Designing a nanobody against a helix-turn-helix protein

A tyrosine near the end of a helix, with charged residues on either side, is the landmark of this site on a helix-turn-helix domain-containing protein from Lactobacillales. Every structure and binding outcome here comes from a predictive model, and none from measurement.

The target sequence: MKELIDLVIDAKAGNEEAMLELLQRFEPLFLKEATRCGQLDLDCLQELREHFIEHIYKYEIRCNCIE

The starting nanobody: EVQLVESGGGLVQAGGSLRLSCAASGFTGRIILRTWYRQAPGKEREWVAAIFSSGSTAYADSVKGRFTISRDNSKNTVYLQMNSLKPEDTAVYYCNVRDLATLPRLPFYWGQGTQVTVSS

The predicted pose of the binder on its target:
Amino acid sequence: MKELIDLVIDAKAGNEEAMLELLQRFEPLFLKEATRCGQLDLDCLQELREHFIEHIYKYEIRCNCIE
Amino acid sequence: EVQLVESGGGLVQAGGSLRLSCAASGFTGRIILRTWYRQAPGKEREWVAAIFSSGSTAYADSVKGRFTISRDNSKNTVYLQMNSLKPEDTAVYYCNVRDLATLPRLPFYWGQGTQVTVSS
Repeated sequence: MKELIDLVIDAKAGNEEAMLELLQRFEPLFLKEATRCGQLDLDCLQELREHFIEHIYKYEIRCNCIE
Repeated sequence: EVQLVESGGGLVQAGGSLRLSCAASGFTGRIILRTWYRQAPGKEREWVAAIFSSGSTAYADSVKGRFTISRDNSKNTVYLQMNSLKPEDTAVYYCNVRDLATLPRLPFYWGQGTQVTVSS
């Protein structure tokens, strides 16, 4: 299993598989955060994915303690 | 079909400026991310800049303050304004877009690239 930091580095460099793996690893959290009163809010889910991707590009990565 | 066309590359002296364009067509969903990458001969592809659906931007440290990414949503076009160019900026520049409409798949769409050469 790749370290989270290595996946972030690869995803920023344009590795499609690395970005997909990051999104898949965080999908349970996105679903939990986007679900209200038992109903999934698809717009919120989309925004969480977009904000996560934005976060990948904006942060300088030093260690795997973000998760 | 998805198509990306980069343009605006060329030969320029150090200290000069170029503006790259990337026109996108054929998308059926929402484009969430537009990026520029570059690749010099014998080197790995390097991220340069990104603009997000929110309008927020991010830059690689090597280009901060010199390059500006922008977009024109009416033309589905992303731009890279490159100022104060250095020989180290010599590379093929690629645009890339991401579209979430195809979940759970996230196809990445790449252009053919445009050559930028900066002479001393």

Residues are numbered sequentially along each chain, without an antibody numbering scheme. Each step makes changes to the parent sequence, the best binder so far, and is judged against it. CDR1, CDR2 and CDR3 are the nanobody's binding loops.

1. Q: The starting binder has no reliable placement on the target. Is it true that I32->V in CDR1, with D99->T and T102->E in CDR3, would leave predicted binding unaffected? A: No, it rises, and this becomes the parent sequence. V32 rests against the target's E50, while T99 and E102 make no lasting contact. The smaller valine may fit the helix better, but the three changes cannot be separated.

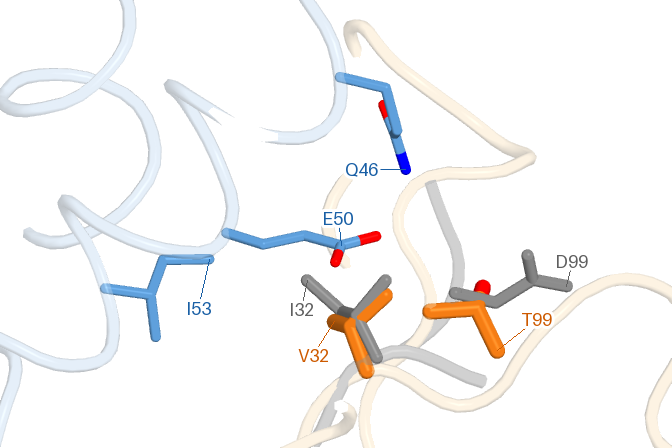
I32->V and D99->T near target Q46, E50 and I53, with old side chains gray, new ones orange and target residues blue. Each close-up shows one of several predicted models, with close polar atoms joined by dashes; some don't hold up in repeat predictions, and the text doesn't count them.

2. Q: In CDR2, F52 lies against the target's E54 and Y57. Is F52->E a neutral change as far as predicted binding goes? A: No, it is highly detrimental and is discarded. The binder no longer settles in a definite position. The likely cause is the loss of a broad aromatic surface, compounded by placing a negative charge beside the target's E54.

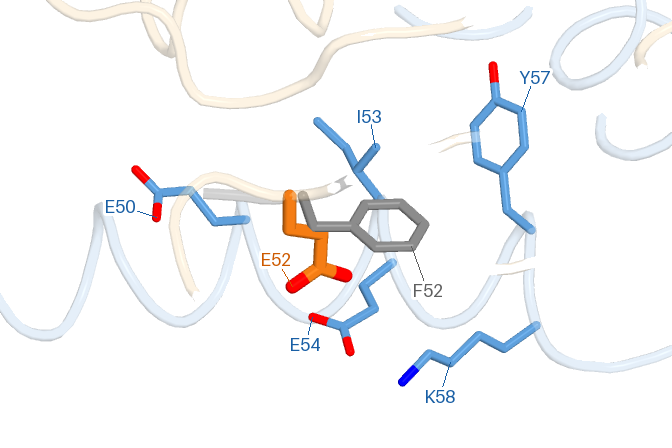
F52->E, laid onto the parent's pose, with target E50, I53, E54, Y57 and K58.

3. Q: L33 in CDR1 touches the target's Y57. In CDR3, A101 has no regular partner and P107 grazes the target's E16. Should L33->A with A101->S and P107->G be considered a gain-of-binding variant? A: No, predicted binding is about level, so the parent stays. A33 still reaches target Y57, S101 brushes target Q46, and G107 loses touch. Binder R30, V32 and K64 gain contacts while binder Y37 loses some, which may even out.

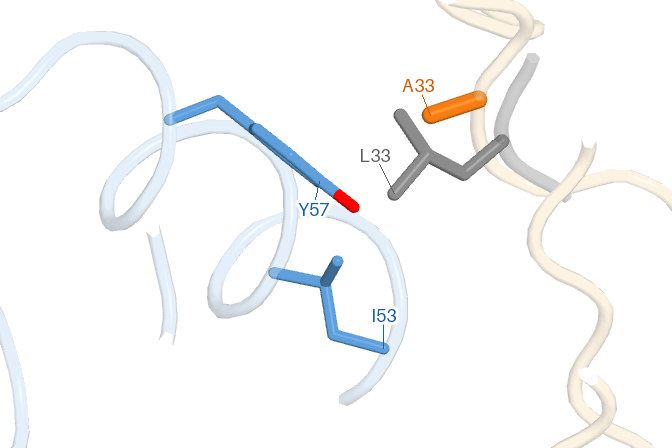
L33->A with target I53 and Y57.

4. Q: S56 in CDR2 hydrogen-bonds to the target's E54 and K58. Does the S56->Y variant outperform the parent sequence? A: No, it is predicted to underperform badly and is dropped. No dependable binding arrangement emerges. Tyrosine also has a hydroxyl, but carries it on a large ring that probably cannot fit where serine sits.

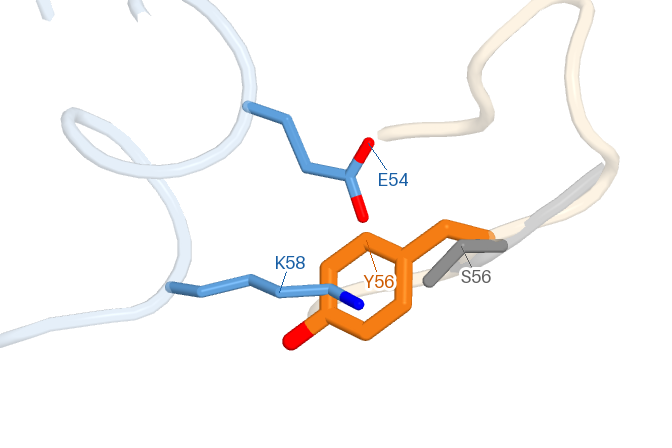
S56->Y, laid onto the parent's pose, with target E54 and K58.

5. Q: Binder F52 and S56 share the target's E54, Y57 and K58 between them, and L103 in CDR3 leans on the target's R49. Could F52->P, S56->T and L103->I boost affinity? A: No, predicted affinity falls sharply, and the parent stands. The complex becomes uncertain. Proline removes the aromatic ring and constrains the backbone, making it a plausible culprit, though either other change could contribute.

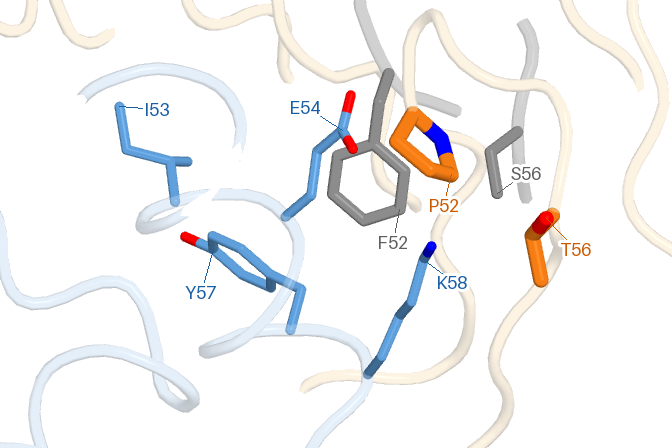
F52->P and S56->T with target I53, E54, Y57 and K58.

6. Q: Next to binder F52, which covers the target's E54 and Y57, S53 hydrogen-bonds to target E50 and S54 skims target E54. R98 in CDR3 just reaches target E16. How do F52->T, S53->T, S54->Y and R98->K change binding? A: They severely erode predicted binding and are rejected. The binder again lacks a clear placement. Losing the ring while enlarging two serines may spoil the fit of CDR2, but no single change can be blamed.

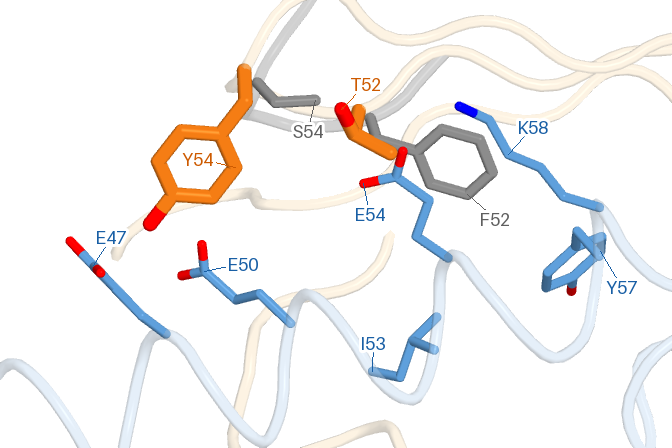
F52->T and S54->Y, laid onto the parent's pose, with target E47, E50, I53, E54, Y57 and K58.

7. Q: Binder L33 contacts the target's Y57, R98 and P104 lightly touch target E16 and L20 respectively, and A101 has no partner. Would L33->A, R98->N, A101->S and P104->G leave binding unaffected? A: No, predicted binding rises, and all four enter the parent sequence. N98 hydrogen-bonds to target Y57, S101 forms a backbone hydrogen bond with target Q46, and G104 skims target L20, L23 and R49. A33 keeps its contact. Binder R30 and V32 gain packing on target E50 and I53, and binder K64 pairs with target E60, but those gains also appear in step 3. The new bond to the tyrosine or a looser CDR3 may therefore matter more, although neither is tested alone.

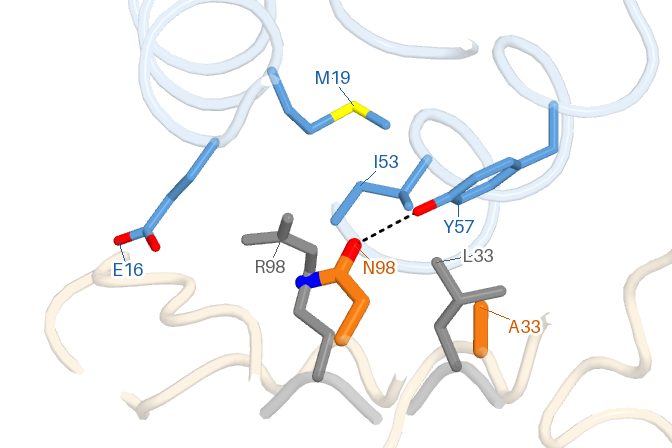
R98->N and L33->A with target E16, M19, I53 and Y57.

8. Q: L103 in CDR3 now has no consistent contact with the target. Is L103->S a neutral change? A: Yes, it is predicted to be about neutral, and leucine stays. S103 only brushes the target's R49. A side chain at the margin of the interface can apparently turn small and polar at little cost.

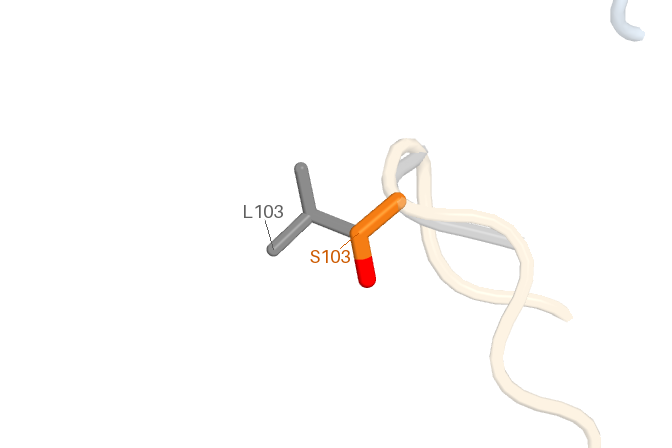
L103->S, with no target residue close enough to draw.

9. Q: T35 in CDR1 grazes the target's Y57. In CDR2, S56 hydrogen-bonds to target E54 and K58, and A58 just meets target K58. Should T35->I, S56->G and A58->Y count as a gain-of-binding variant? A: No, predicted binding is much the same, so none is kept. I35 packs against target Y57. Binder Y58 covers target E54, Y57 and K58 and hydrogen-bonds to E54, perhaps making up for the bonds glycine cannot form. That glycine is tolerated here suggests bulk is the trouble in step 4.

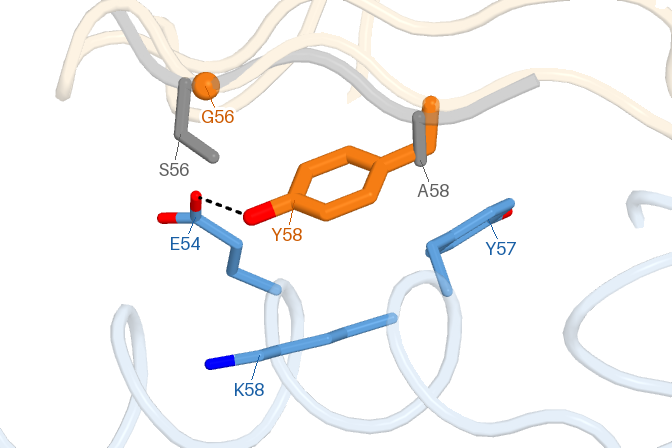
A58->Y and S56->G with target E54, Y57 and K58.

10. Q: L106 in CDR3 sits on a hydrophobic patch formed by the target's M19, L20 and L23. Does the L106->R variant outperform the parent sequence? A: No, they are predicted to perform alike, and leucine remains. R106 leaves the patch and only grazes target E16. Binder P107 now packs against target E16, M19 and L20, so the loop seems to compensate by offering another nonpolar residue.

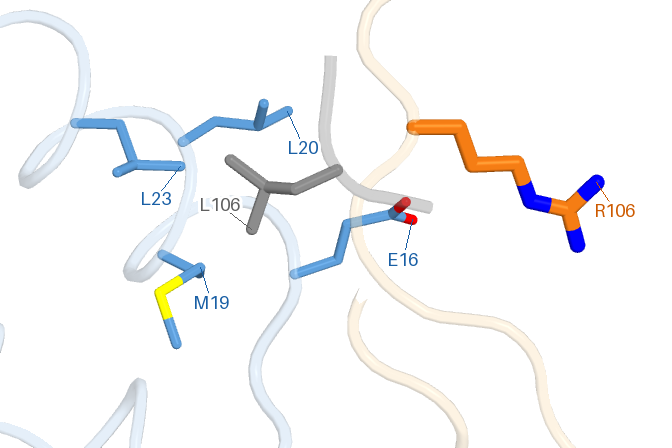
L106->R with target E16, M19, L20 and L23.

11. Q: N98 in CDR3 hydrogen-bonds to the target's Y57. Could N98->D boost affinity? A: No, it reduces predicted affinity and is set aside. D98 keeps the bond and also packs on the ring, but binder E102 loses a backbone bond to target R49, and binder L106 slips off target L20. The two side chains have nearly the same shape, so the likely problem is placing a charge in the interface without a partner.

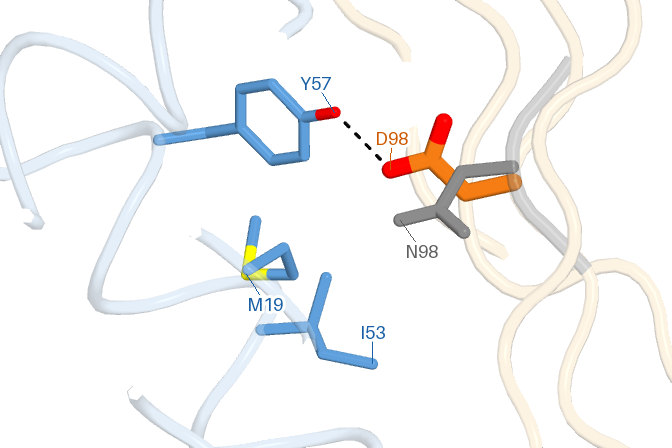
N98->D with target M19, I53 and Y57.

12. Q: In CDR3, L100 packs against the target's Q46 and R49, and E102 makes a backbone hydrogen bond with R49. F108 covers target G14, E16 and M19, with a backbone bond to E16. What do L100->S, E102->D and F108->T do to binding? A: They greatly weaken it in the prediction and are discarded. No convincing complex remains. Replacing two large hydrophobic side chains with small polar ones probably removes support for the loop, though each change's share is unknown.

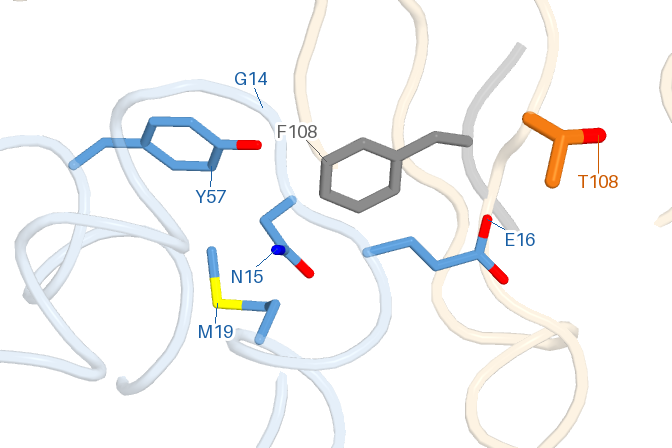
F108->T, laid onto the parent's pose, with target G14, N15, E16, M19 and Y57.

13. Q: P107 in CDR3 makes only glancing contact with the target's E16. Is it true that P107->G would leave binding unaffected? A: No, predicted binding rises greatly, giving a new parent sequence. G107 touches the target just as lightly. Binder N98 gains packing on target Y57, while L100, E102 and F108 each lose a contact, so contacts hardly explain the gain. Glycine may let the loop relax into a better shape. The same change belongs to the level result in step 3, so its value seems to depend on the surrounding sequence.

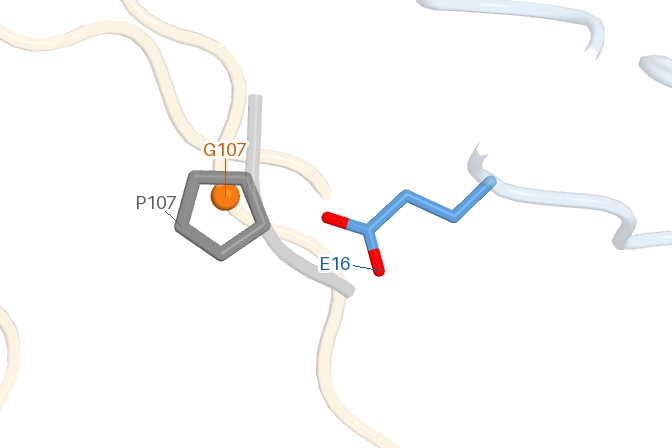
P107->G with target E16.

14. Q: Binder R30 forms a salt bridge with the target's E50, and A33 touches target Y57. L106 covers target M19, L20 and L23, and F108 lies along target G14, N15 and E16. Is combining R30->K, A33->Q, L106->G and F108->I neutral? A: No, it is predicted to be very detrimental and is rejected. K30 keeps the salt bridge, and Q33 adds a hydrogen bond to target Y57. However, G106 abandons the hydrophobic patch and I108 engages only target E16. That lost coverage may outweigh the new bonds, though no change is isolated.

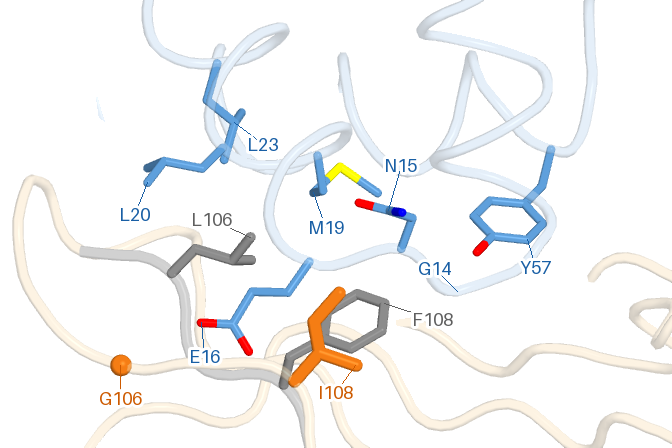
F108->I and L106->G with target G14, N15, E16, M19, L20, L23 and Y57.

15. Q: R34 in CDR1 makes no sustained contact with the target. Should R34->M be considered a gain-of-binding variant? A: Yes, it gains predicted binding and becomes the parent sequence. M34 makes no lasting target contact either, so the interface offers no explanation. An uncharged methionine may pack better within the nanobody and steady its neighbors.

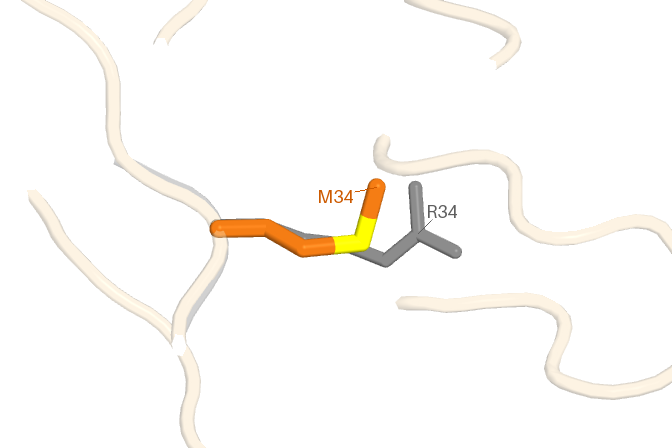
R34->M, with no target residue close enough to draw.

16. Q: E102 in CDR3 now only skims the target's Q46. Does the E102->T variant outperform the parent sequence? A: No, their predicted binding is alike, and glutamate stays. T102, the starting residue, makes the same light contact. Charge at this position seems to matter little in this parent.

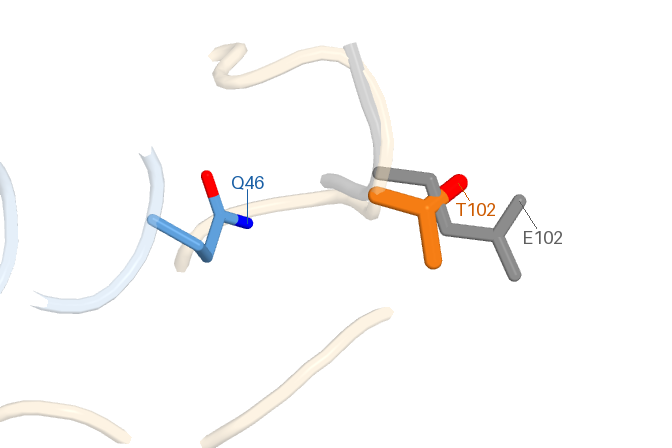
E102->T with target Q46.

17. Q: L103 in CDR3 lightly touches the target's R49. Could L103->A boost affinity? A: No, predicted affinity stays about level, and the parent is retained. A103 grazes the same residue. Together with step 8, this suggests that the leucine's bulk contributes little.

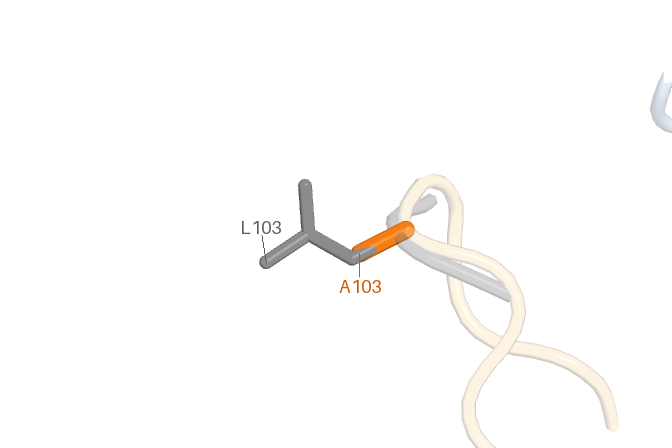
L103->A, with no target residue close enough to draw.

18. Q: Binder F52 packs against the target's E54, Y57 and K58, N98 both bonds to and rests on target Y57, and F108 covers target G14 and E16. How do F52->I, N98->G and F108->Y change binding? A: They sharply erode predicted binding and are not kept. The binder loses its defined position. Two partners of the target's tyrosine are altered at once, which is a likely cause, although the added hydroxyl on binder Y108 could also interfere.

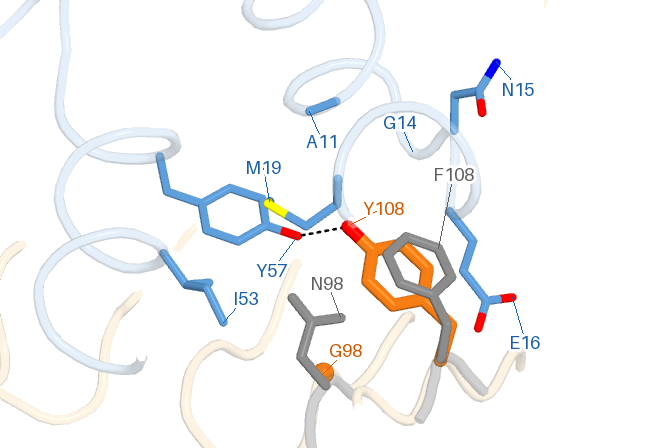
F108->Y and N98->G with target A11, G14, N15, E16, M19, I53 and Y57.

The best design is the one from step 15, which carries the changes from steps 1, 7, 13 and 15. It has a confidently modelled interface and is predicted to bind far better than the start.

Its sequence: EVQLVESGGGLVQAGGSLRLSCAASGFTGRIVAMTWYRQAPGKEREWVAAIFSSGSTAYADSVKGRFTISRDNSKNTVYLQMNSLKPEDTAVYYCNVNTLSELGRLGFYWGQGTQVTVSS

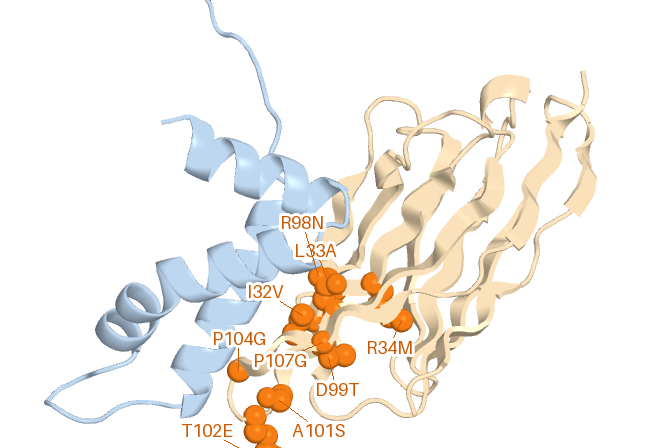
The final complex, with the target pale blue, the binder pale orange and side chains that differ from the start as orange spheres.

The predictions favor a binder that surrounds the target's Y57, here using A33, T35, framework W47, F52 and N98. An aromatic ring appears important at binder position 52, since every variant without it loses its placement, though only glutamate is tested alone. At position 98, a neutral amide is preferred to an acid.

Along the same target helix, the modelled interface uses a positive residue at binder position 30 and small serines at 53, 54 and 56 to meet target E50, E54 and K58. Nonpolar V32 and L100 cover target I53. On the other side of the site, binder L106 meets the target's M19, L20 and L23, while F108 and framework Y37 and W110 gather around target G14.

The predictions also favor glycine at binder position 107 in this CDR3 and methionine at 34, while positions 102 and 103 tolerate the single changes tried. They argue against bulk at 56, negative charge at 52 or 98, and shrinking several of CDR3's contacting hydrophobic side chains at once.